# Side-chain swaps in a minibinder against an FMN-binding protein

The target was a pyridoxamine 5'-phosphate oxidase-related FMN-binding protein from Alphaproteobacteria.

Target sequence: MPATLSPDVIALLDSAATIKVLATVDANGAPDAVEKPSLHHGGDGTIHVLEFLETSAANRNLTHTIWYGGSVSVALHGADGHRVQIKGRPVKLHITGPLFQSHYVRSRETLGDVDLAGVWVIEPDEVIDERFEKVRAREDAAHPDFIHLDRIAV

Starting binder sequence: GVRIPGRISLRELKKQLQDPEVKKAFLSWELGDPNVNADKFSAEEVIDKLKYIFELDDDEERFVSIN

Structure prediction before any mutation:
């Protein structure tokens, strides 16, 4: 079931100061994780990412993943320490049409001599707050009986 | 190995995918999987999937490269 991106997650995703990593797997299940600064909100609750290299591991892995209905993960680390993981599914790769053309033109205007290979669309399925204090609070709430080292006898 | 031209319409690609060796080479490259089970997909199923993923019609072209 698709997840909704809240306004604060959209702001995180769209910020140029955010470190943005796309994690994918290949046909053998081997992971790949690469920074994709172009990750952004598509305006419709989806995540878009620009691909400039047809043979990049991310592009090859996304192609395999979309074919079989598999999943990817986006990791976001904000300048203020906000940490979010978004798990989702690639659902389209635009290599023509108005969306592609607008990004193609803008990319050449801002980056110079580059040729956009495509625009991937990822539908979010799960949004996870990964800040340590939030993760610790969830663990403490679910497992109040866990023994911490400071409770071992001495 | 089998080589498909760099720019080809989906209509023409469908004709070439009737050859099982061409279909296997195409899917192996496209999916990054040399062990792909190409017999699982008919030529028509492959084309329908490409049309959906890329939002292309039969006359629109796709760049392909197979070695």
């Amino acid at each position: 079931m698709p997840a909704t991106l809240s306004p604060d997650v959209i702001a995180l995703l769209d910020s140029a100061a955010t470190i943005k990593v796309l994690a994918t797997v290949d046909a053998n299940g081997a992971p790949d994780a690469v920074e994709k600064p172009s990750l952004h909100h598509g305006g419709d609750g989806t995540i878009h990412v620009l691909e400039f290299l047809e043979t990049s591991a991310a592009n090859r892995n996304l192609t395999h993943t979309i074919w079989y209905g598999g999943s990817v993960s986006v990791a976001l680390h904000g300048a203020d320490g906000h940490r979010v993981q978004i798990k989702g599914r690639p659902v389209k790769l635009h290599i023509t049409g108005p969306l592609f053309q607008s990004h193609y033109v803008r990319s050449r205007e801002t980056l110079g001599d580059v040729d956009l290979a495509g625009v991937w669309v990822i539908e979010p399925d799960e949004v996870i707050d990964e800040r340590f204090e939030k993760v610790r609070a969830r663990e403490d709430a679910a497992h109040p009986d866990f023994i911490h080292l400071d409770r071992i006898a001495v | 190995g089998v080589r498909i031209p760099g720019r080809i319409s989906l209509r023409e690609l469908k004709k070439q995918l009737q050859d099982p060796e061409v279909k296997k080479a195409f899917l192996s490259w496209e999916l990054g999987d040399p062990n792909v089970n190409a017999d699982k997909f008919s030529a028509e199923e492959v084309i329908d999937k490409l049309k959906y993923i890329f939002e292309l019609d039969d006359d629109e072209e796709r760049f392909v490269s197979i070695n």

All structures and binding outcomes described here were predicted by computer, and none was measured.

## Phe54→Arg

Swapping Phe54→Arg in binder helix 3 left predicted binding about level with the starting design, which served as the reference. The phenylalanine ring had rested against target Leu93 and Ile95, whereas arginine only grazed them. Loosening this hydrophobic contact had no evident cost or benefit, and the swap was not kept.

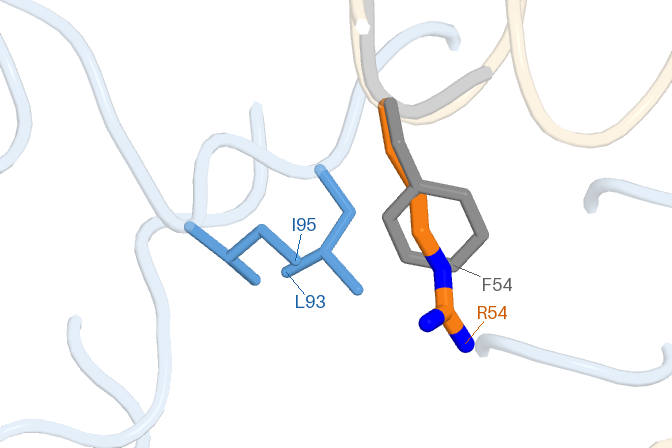
Phe54→Arg, with the old side chain in gray, the new one in orange and target Leu93 and Ile95 in blue. Throughout, dashed lines are the polar contacts of just the one model drawn; the text follows the consensus of the predictions, so the two can differ.

## Leu50→Met and Leu56→Ile

Leu50→Met and Leu56→Ile together made little difference to predicted binding. In helix 3, methionine lay against target Trp67 as leucine had, suggesting that a flexible hydrophobic chain of similar size could do the same job. Loop residue 56 went from brushing target Ile95 and Thr96 to brushing Thr96 alone. The reference stood.

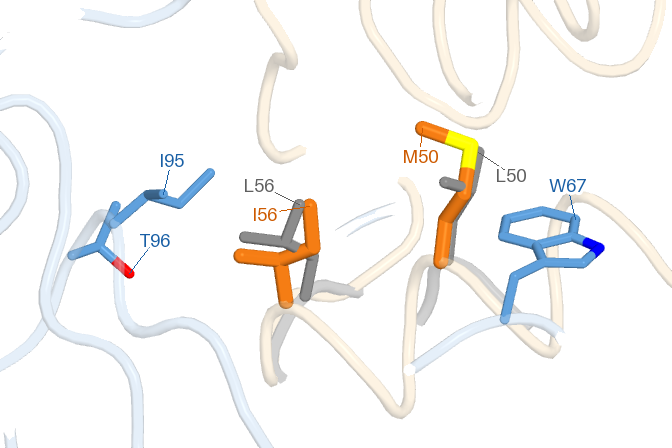
Leu50→Met and Leu56→Ile with target Trp67, Ile95 and Thr96.

## Glu30→Tyr

The design carrying Glu30→Tyr was predicted to bind far more tightly and became the reference. Glutamate, in helix 2, had offered only a backbone hydrogen bond to target Arg60. Tyrosine instead packed against Thr63 and Trp67 on a target helix, probably covering surface better suited to an aromatic ring than to a carboxylate. Binder Tyr52 also gained packing and a backbone hydrogen bond with target Lys92.

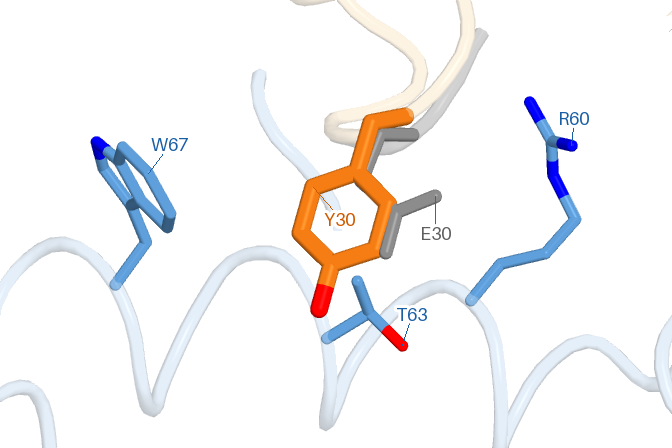
Glu30→Tyr with target Arg60, Thr63 and Trp67.

## Phe41→Gly and Ile53→Thr

Predicted binding was weaker with Phe41→Gly and Ile53→Thr, and both were dropped. Glycine removed the light contact that loop residue 41 had made with target Trp67 and Tyr68. In helix 3, threonine retained the packing with target Ile66 and the backbone hydrogen bond to Leu93 but no longer lay against Trp67. The binder shifted, and its Glu55 came away from target His94. Reduced coverage of the tryptophan was a plausible cause.

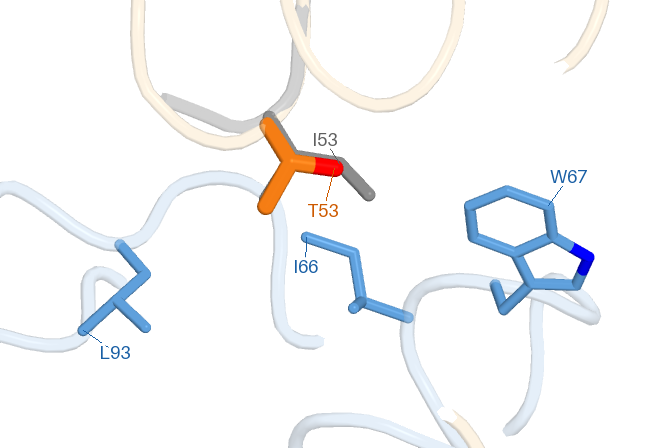
Ile53→Thr with target Ile66, Trp67 and Leu93.

## Leu31→Phe and Val46→Ile

Leu31→Phe in helix 2 and Val46→Ile in helix 3 were predicted to weaken binding greatly, so the reference was retained. Both original residues had contacted target Trp67, and the leucine had also reached His64 and Tyr68. The new design could not be placed reliably on the target. The larger side chains may have crowded the tryptophan, but there were no dependable contacts to confirm this.

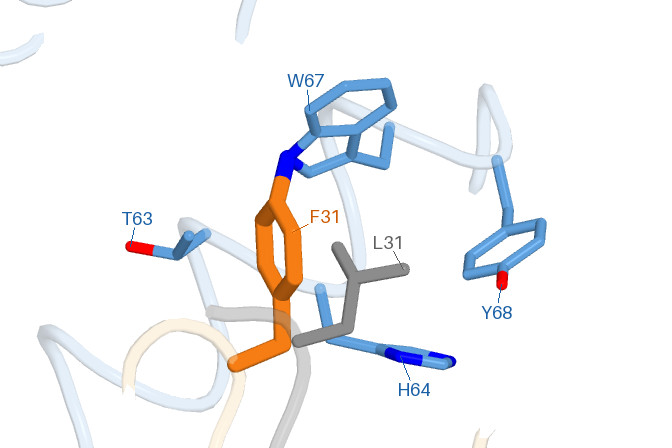
Leu31→Phe with target Thr63, His64, Trp67 and Tyr68.

## Leu50→Trp and Leu56→Gln

With Leu50→Trp and Leu56→Gln, the design was predicted to bind far more weakly and was discarded. No trustworthy bound arrangement emerged. Binder Leu50 had sat directly against target Trp67, while Leu56 had only skimmed Thr96, which made the bulky ring at position 50 the likelier cause.

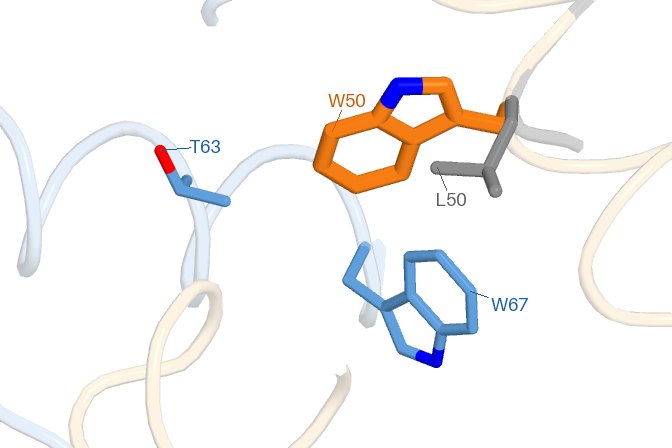
Leu50→Trp with target Thr63 and Trp67.

## Glu60→Asp

Predicted binding was essentially unchanged by Glu60→Asp. Neither acidic side chain made lasting contact with the target from this binder loop. Binder Phe41 settled more closely against target Trp67, to no apparent advantage, and the swap was not adopted.

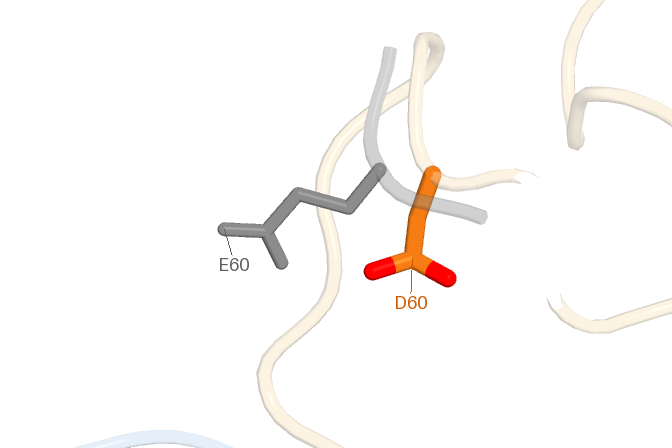
Glu60→Asp, with no target residue near enough to be drawn.

## Gly32→Phe and Ile53→Tyr

Gly32→Phe and Ile53→Tyr gave much weaker predicted binding and were not kept. Phenylalanine, in a loop, leaned on target Arg60, which glycine had hardly reached. Tyrosine preserved the contacts of isoleucine and added a hydrogen bond to the backbone of target Ile66.

Elsewhere, binder Asp33 gained packing with target His64, as did binder Phe41 with Trp67 and Tyr68. However, binder Leu31, Tyr52 and Glu55 lost their packing with target His64, Lys92 and His94, respectively. This mixture of gains and losses did not explain so large a decline.

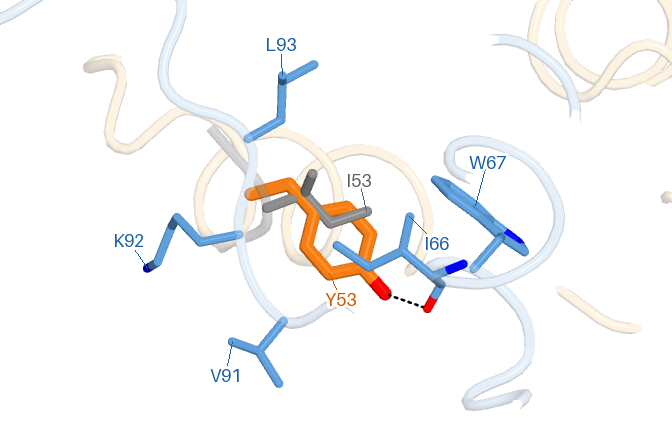
Ile53→Tyr with target Ile66, Trp67, Val91, Lys92 and Leu93.

## Val46→Tyr and Leu50→Tyr

Combining Val46→Tyr and Leu50→Tyr was predicted to weaken binding severely, and the reference stayed in place. The original aliphatic residues, a turn apart in helix 3, had both met target Trp67. With two tyrosines the binder's position became uncertain, possibly because this face of the helix had too little room for the rings.

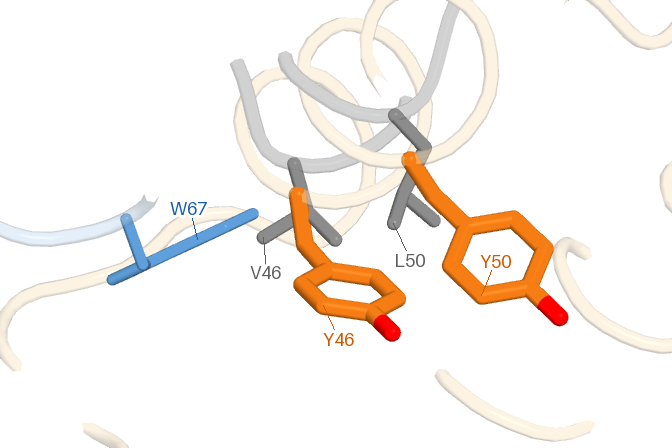
Val46→Tyr and Leu50→Tyr with target Trp67.

## Glu55→Asp

The Glu55→Asp design was predicted to bind about as tightly as the reference and did not replace it. The shorter loop residue kept the salt bridge to target Lys92 but gave up packing against Lys92 and His94, while binder Arg62 came to rest on target Ile95. The lost packing was perhaps minor, or offset by this gain.

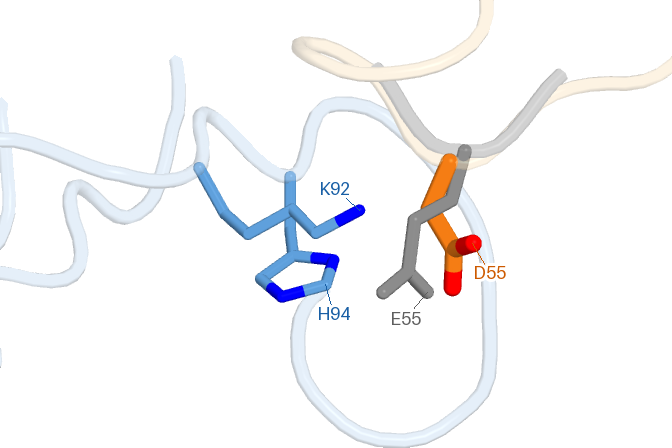
Glu55→Asp with target Lys92 and His94.

## Phe41→Glu and Arg62→Leu

Predicted binding was stronger with Phe41→Glu and Arg62→Leu, and both entered the reference. Where phenylalanine had only brushed target Trp67 and Tyr68, glutamate packed against Trp67 and hydrogen-bonded to it. Although largely hydrophobic, tryptophan has a ring NH that can donate to a carboxylate, which may have favored this pairing.

In binder strand 2, leucine lightly touched target Ile95, whereas arginine had made no persistent contact. Binder Asp33 lost its packing with target Ala27. Neither swap was tested alone, so the gain belonged to the pair.

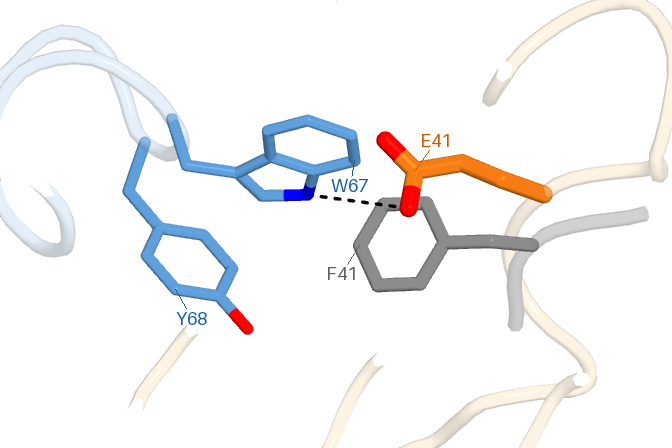
Phe41→Glu with target Trp67 and Tyr68.

## Pro5→Lys and Phe54→Leu

Pro5→Lys and Phe54→Leu were together predicted to strengthen binding, and this design became the reference. Position 5, in strand 1, had no stable contact with the target before or after. Leucine covered target Leu93 and Ile95 as phenylalanine had, and binder Asp33 returned to target Ala27. The contacts offered little explanation. Leucine may have fitted better, or replacing proline, which lacks a backbone NH, may have steadied the strand.

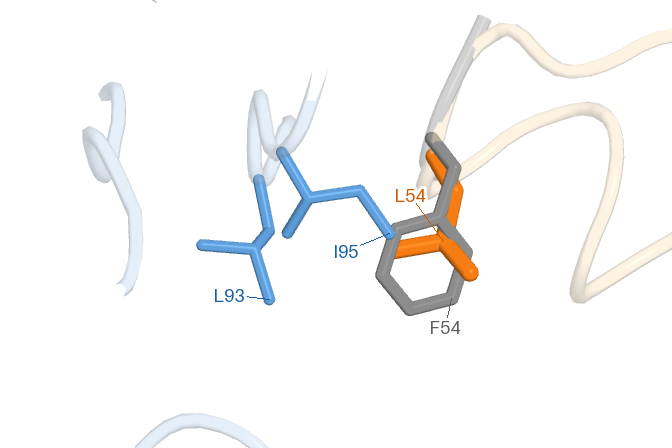
Phe54→Leu with target Leu93 and Ile95.

## Leu31→Phe and Lys49→Arg

The design with Leu31→Phe and Lys49→Arg was predicted to bind more weakly and was set aside. In helix 3, arginine reproduced lysine's packing with target Trp67 and its hydrogen bond to that residue's backbone. Phenylalanine kept target His64 and Trp67 but traded Tyr68 for Thr63. Binder Asp33 and Glu41 lost their packing with target Ala27 and Trp67, respectively, suggesting that the larger ring had disturbed its neighbors.

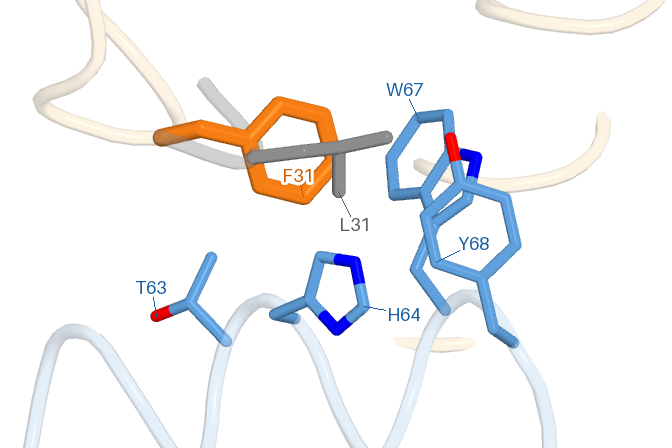
Leu31→Phe with target Thr63, His64, Trp67 and Tyr68.

## Leu27→Phe and Glu41→Arg

After Leu27→Phe and Glu41→Arg, predicted binding was far weaker, and neither swap was retained. Residue 27, in helix 2, still lay against target Trp67. Arginine lost glutamate's hydrogen bond and merely grazed Trp67 and Tyr68. Binder Asp39 formed its own hydrogen bond to Trp67 and binder Leu31 reached target Thr63, but these did not compensate. Either the added bulk at 27 or the loss of an acceptor at 41 could have been responsible.

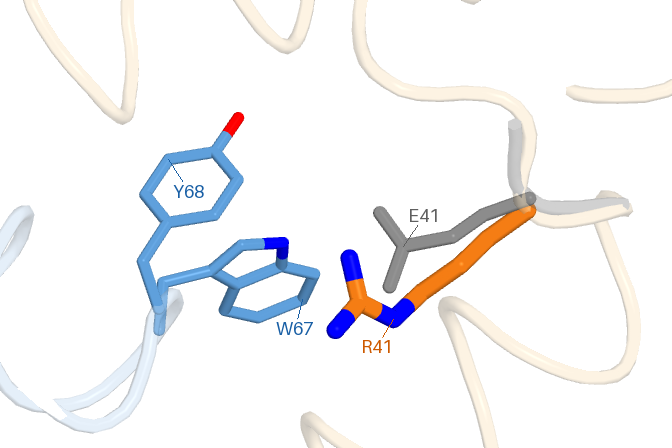
Glu41→Arg with target Trp67 and Tyr68.

## Glu41→Gln and Glu55→Asp

Glu41→Gln with Glu55→Asp left predicted binding much the same, and the reference was unchanged. Glutamine maintained both the packing and the hydrogen bond with target Trp67, implying that a neutral acceptor could stand in for the charged one. Aspartate this time formed no salt bridge and only skimmed target Lys92, so that ion pair appeared dispensable.

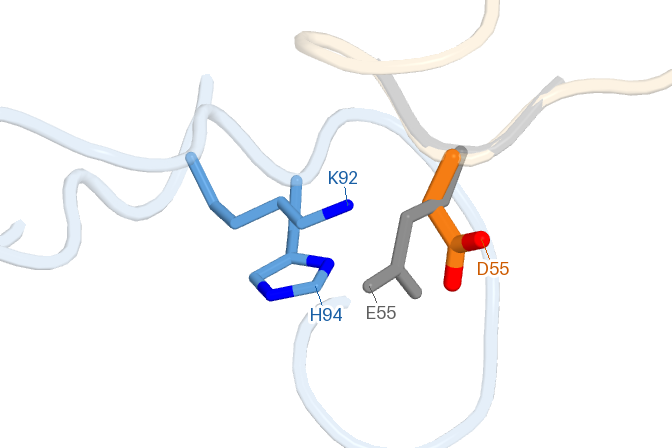
Glu55→Asp with target Lys92 and His94.

## Leu56→Val

Leu56→Val had no appreciable effect on predicted binding and was not carried forward. Leucine had made glancing contact with target Ile95 and Thr96, and valine with Thr96 alone. This loop position probably lay too near the edge of the interface for the shortening to matter.

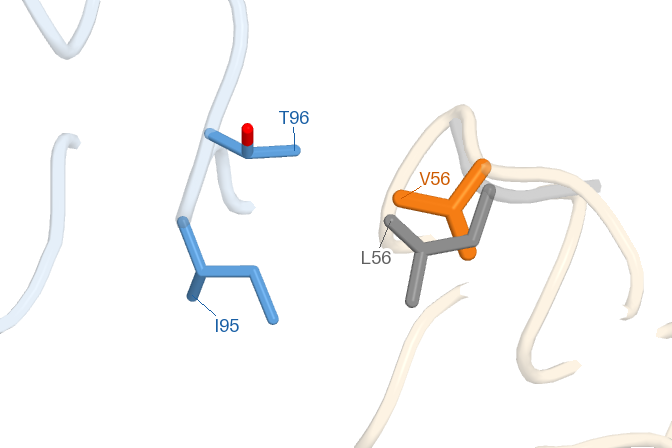
Leu56→Val with target Ile95 and Thr96.

## Glu41→Arg and Ile53→Val

Glu41→Arg and Ile53→Val were predicted to weaken binding, and the reference held. Here arginine packed against target Trp67 and hydrogen-bonded to its backbone. Valine kept the contacts with target Ile66 and Leu93 but, like threonine earlier, lost Trp67. Binder Lys49 also lost its hydrogen bond to the Trp67 backbone. New hydrogen bonds from binder Asp33 and Asp39 to target His64 and Trp67 apparently did not make up the difference.

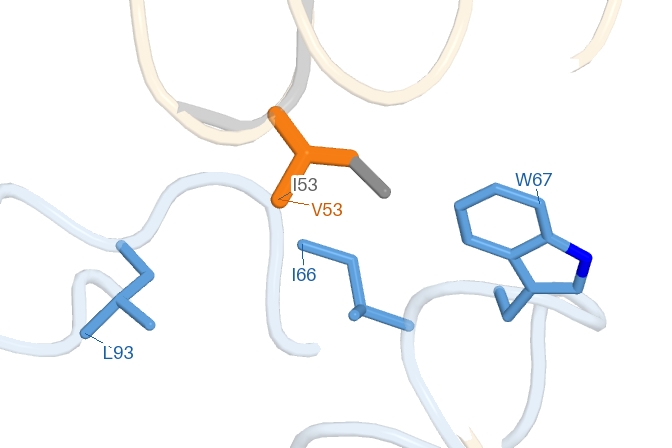
Ile53→Val with target Ile66, Trp67 and Leu93.

## Leu50→Phe

On its own, Leu50→Phe produced weaker predicted binding and was not kept. Both side chains packed against target Trp67, so the contacts alone gave no reason. Taken with the methionine, tryptophan and tyrosine designs, the result suggested that this site accommodated aliphatic chains better than rigid rings.

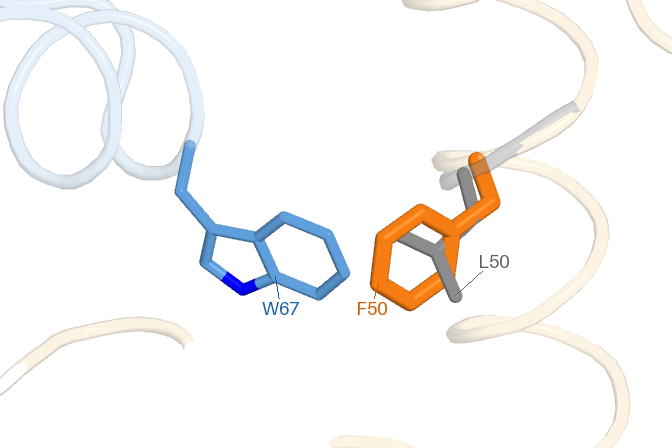
Leu50→Phe with target Trp67.

## Final design: Pro5→Lys, Glu30→Tyr, Phe41→Glu, Phe54→Leu and Arg62→Leu

The best design carried these five swaps. It was predicted to bind far more tightly than the starting binder, and its interface was modelled with confidence.

Final sequence: GVRIKGRISLRELKKQLQDPEVKKAFLSWYLGDPNVNADKESAEEVIDKLKYILELDDDEELFVSIN

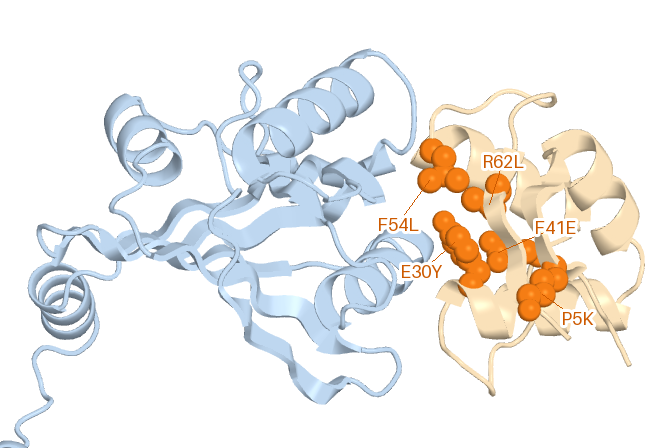
The final complex, with the target in pale blue, the binder in pale orange and side chains that differ from the start as orange spheres.

## What the predictions favored

The predictions favored a binder that closely surrounded target Trp67. Tyrosine at binder position 30, spanning target Thr63 and Trp67, gave the only gain traceable to a single swap. Aliphatic Leu27, Leu31, Val46, Leu50 and Ile53 supplied much of the binder's remaining packing around the ring, and Lys49 bonded to the tryptophan's backbone. Position 41 appeared best served by a hydrogen-bond acceptor, either glutamate or glutamine.

Along the neighboring target strand, binder Tyr52 and Ile53 made backbone hydrogen bonds to Lys92 and Leu93. Binder Leu54 covered target Leu93 and Ile95, and binder Glu55 paired with Lys92, although arginine at 54 and aspartate at 55 were tolerated.

The predictions argued against aromatic rings at binder position 50. Designs with rings at 27, 31, 46 or 53, shorter side chains at 53, or glycine or arginine at 41 also fared worse, though each carried a second swap. Overall, the favored arrangement around Trp67 was an aromatic residue at 30 and an acceptor at 41, with the aliphatic side chains left near their original size.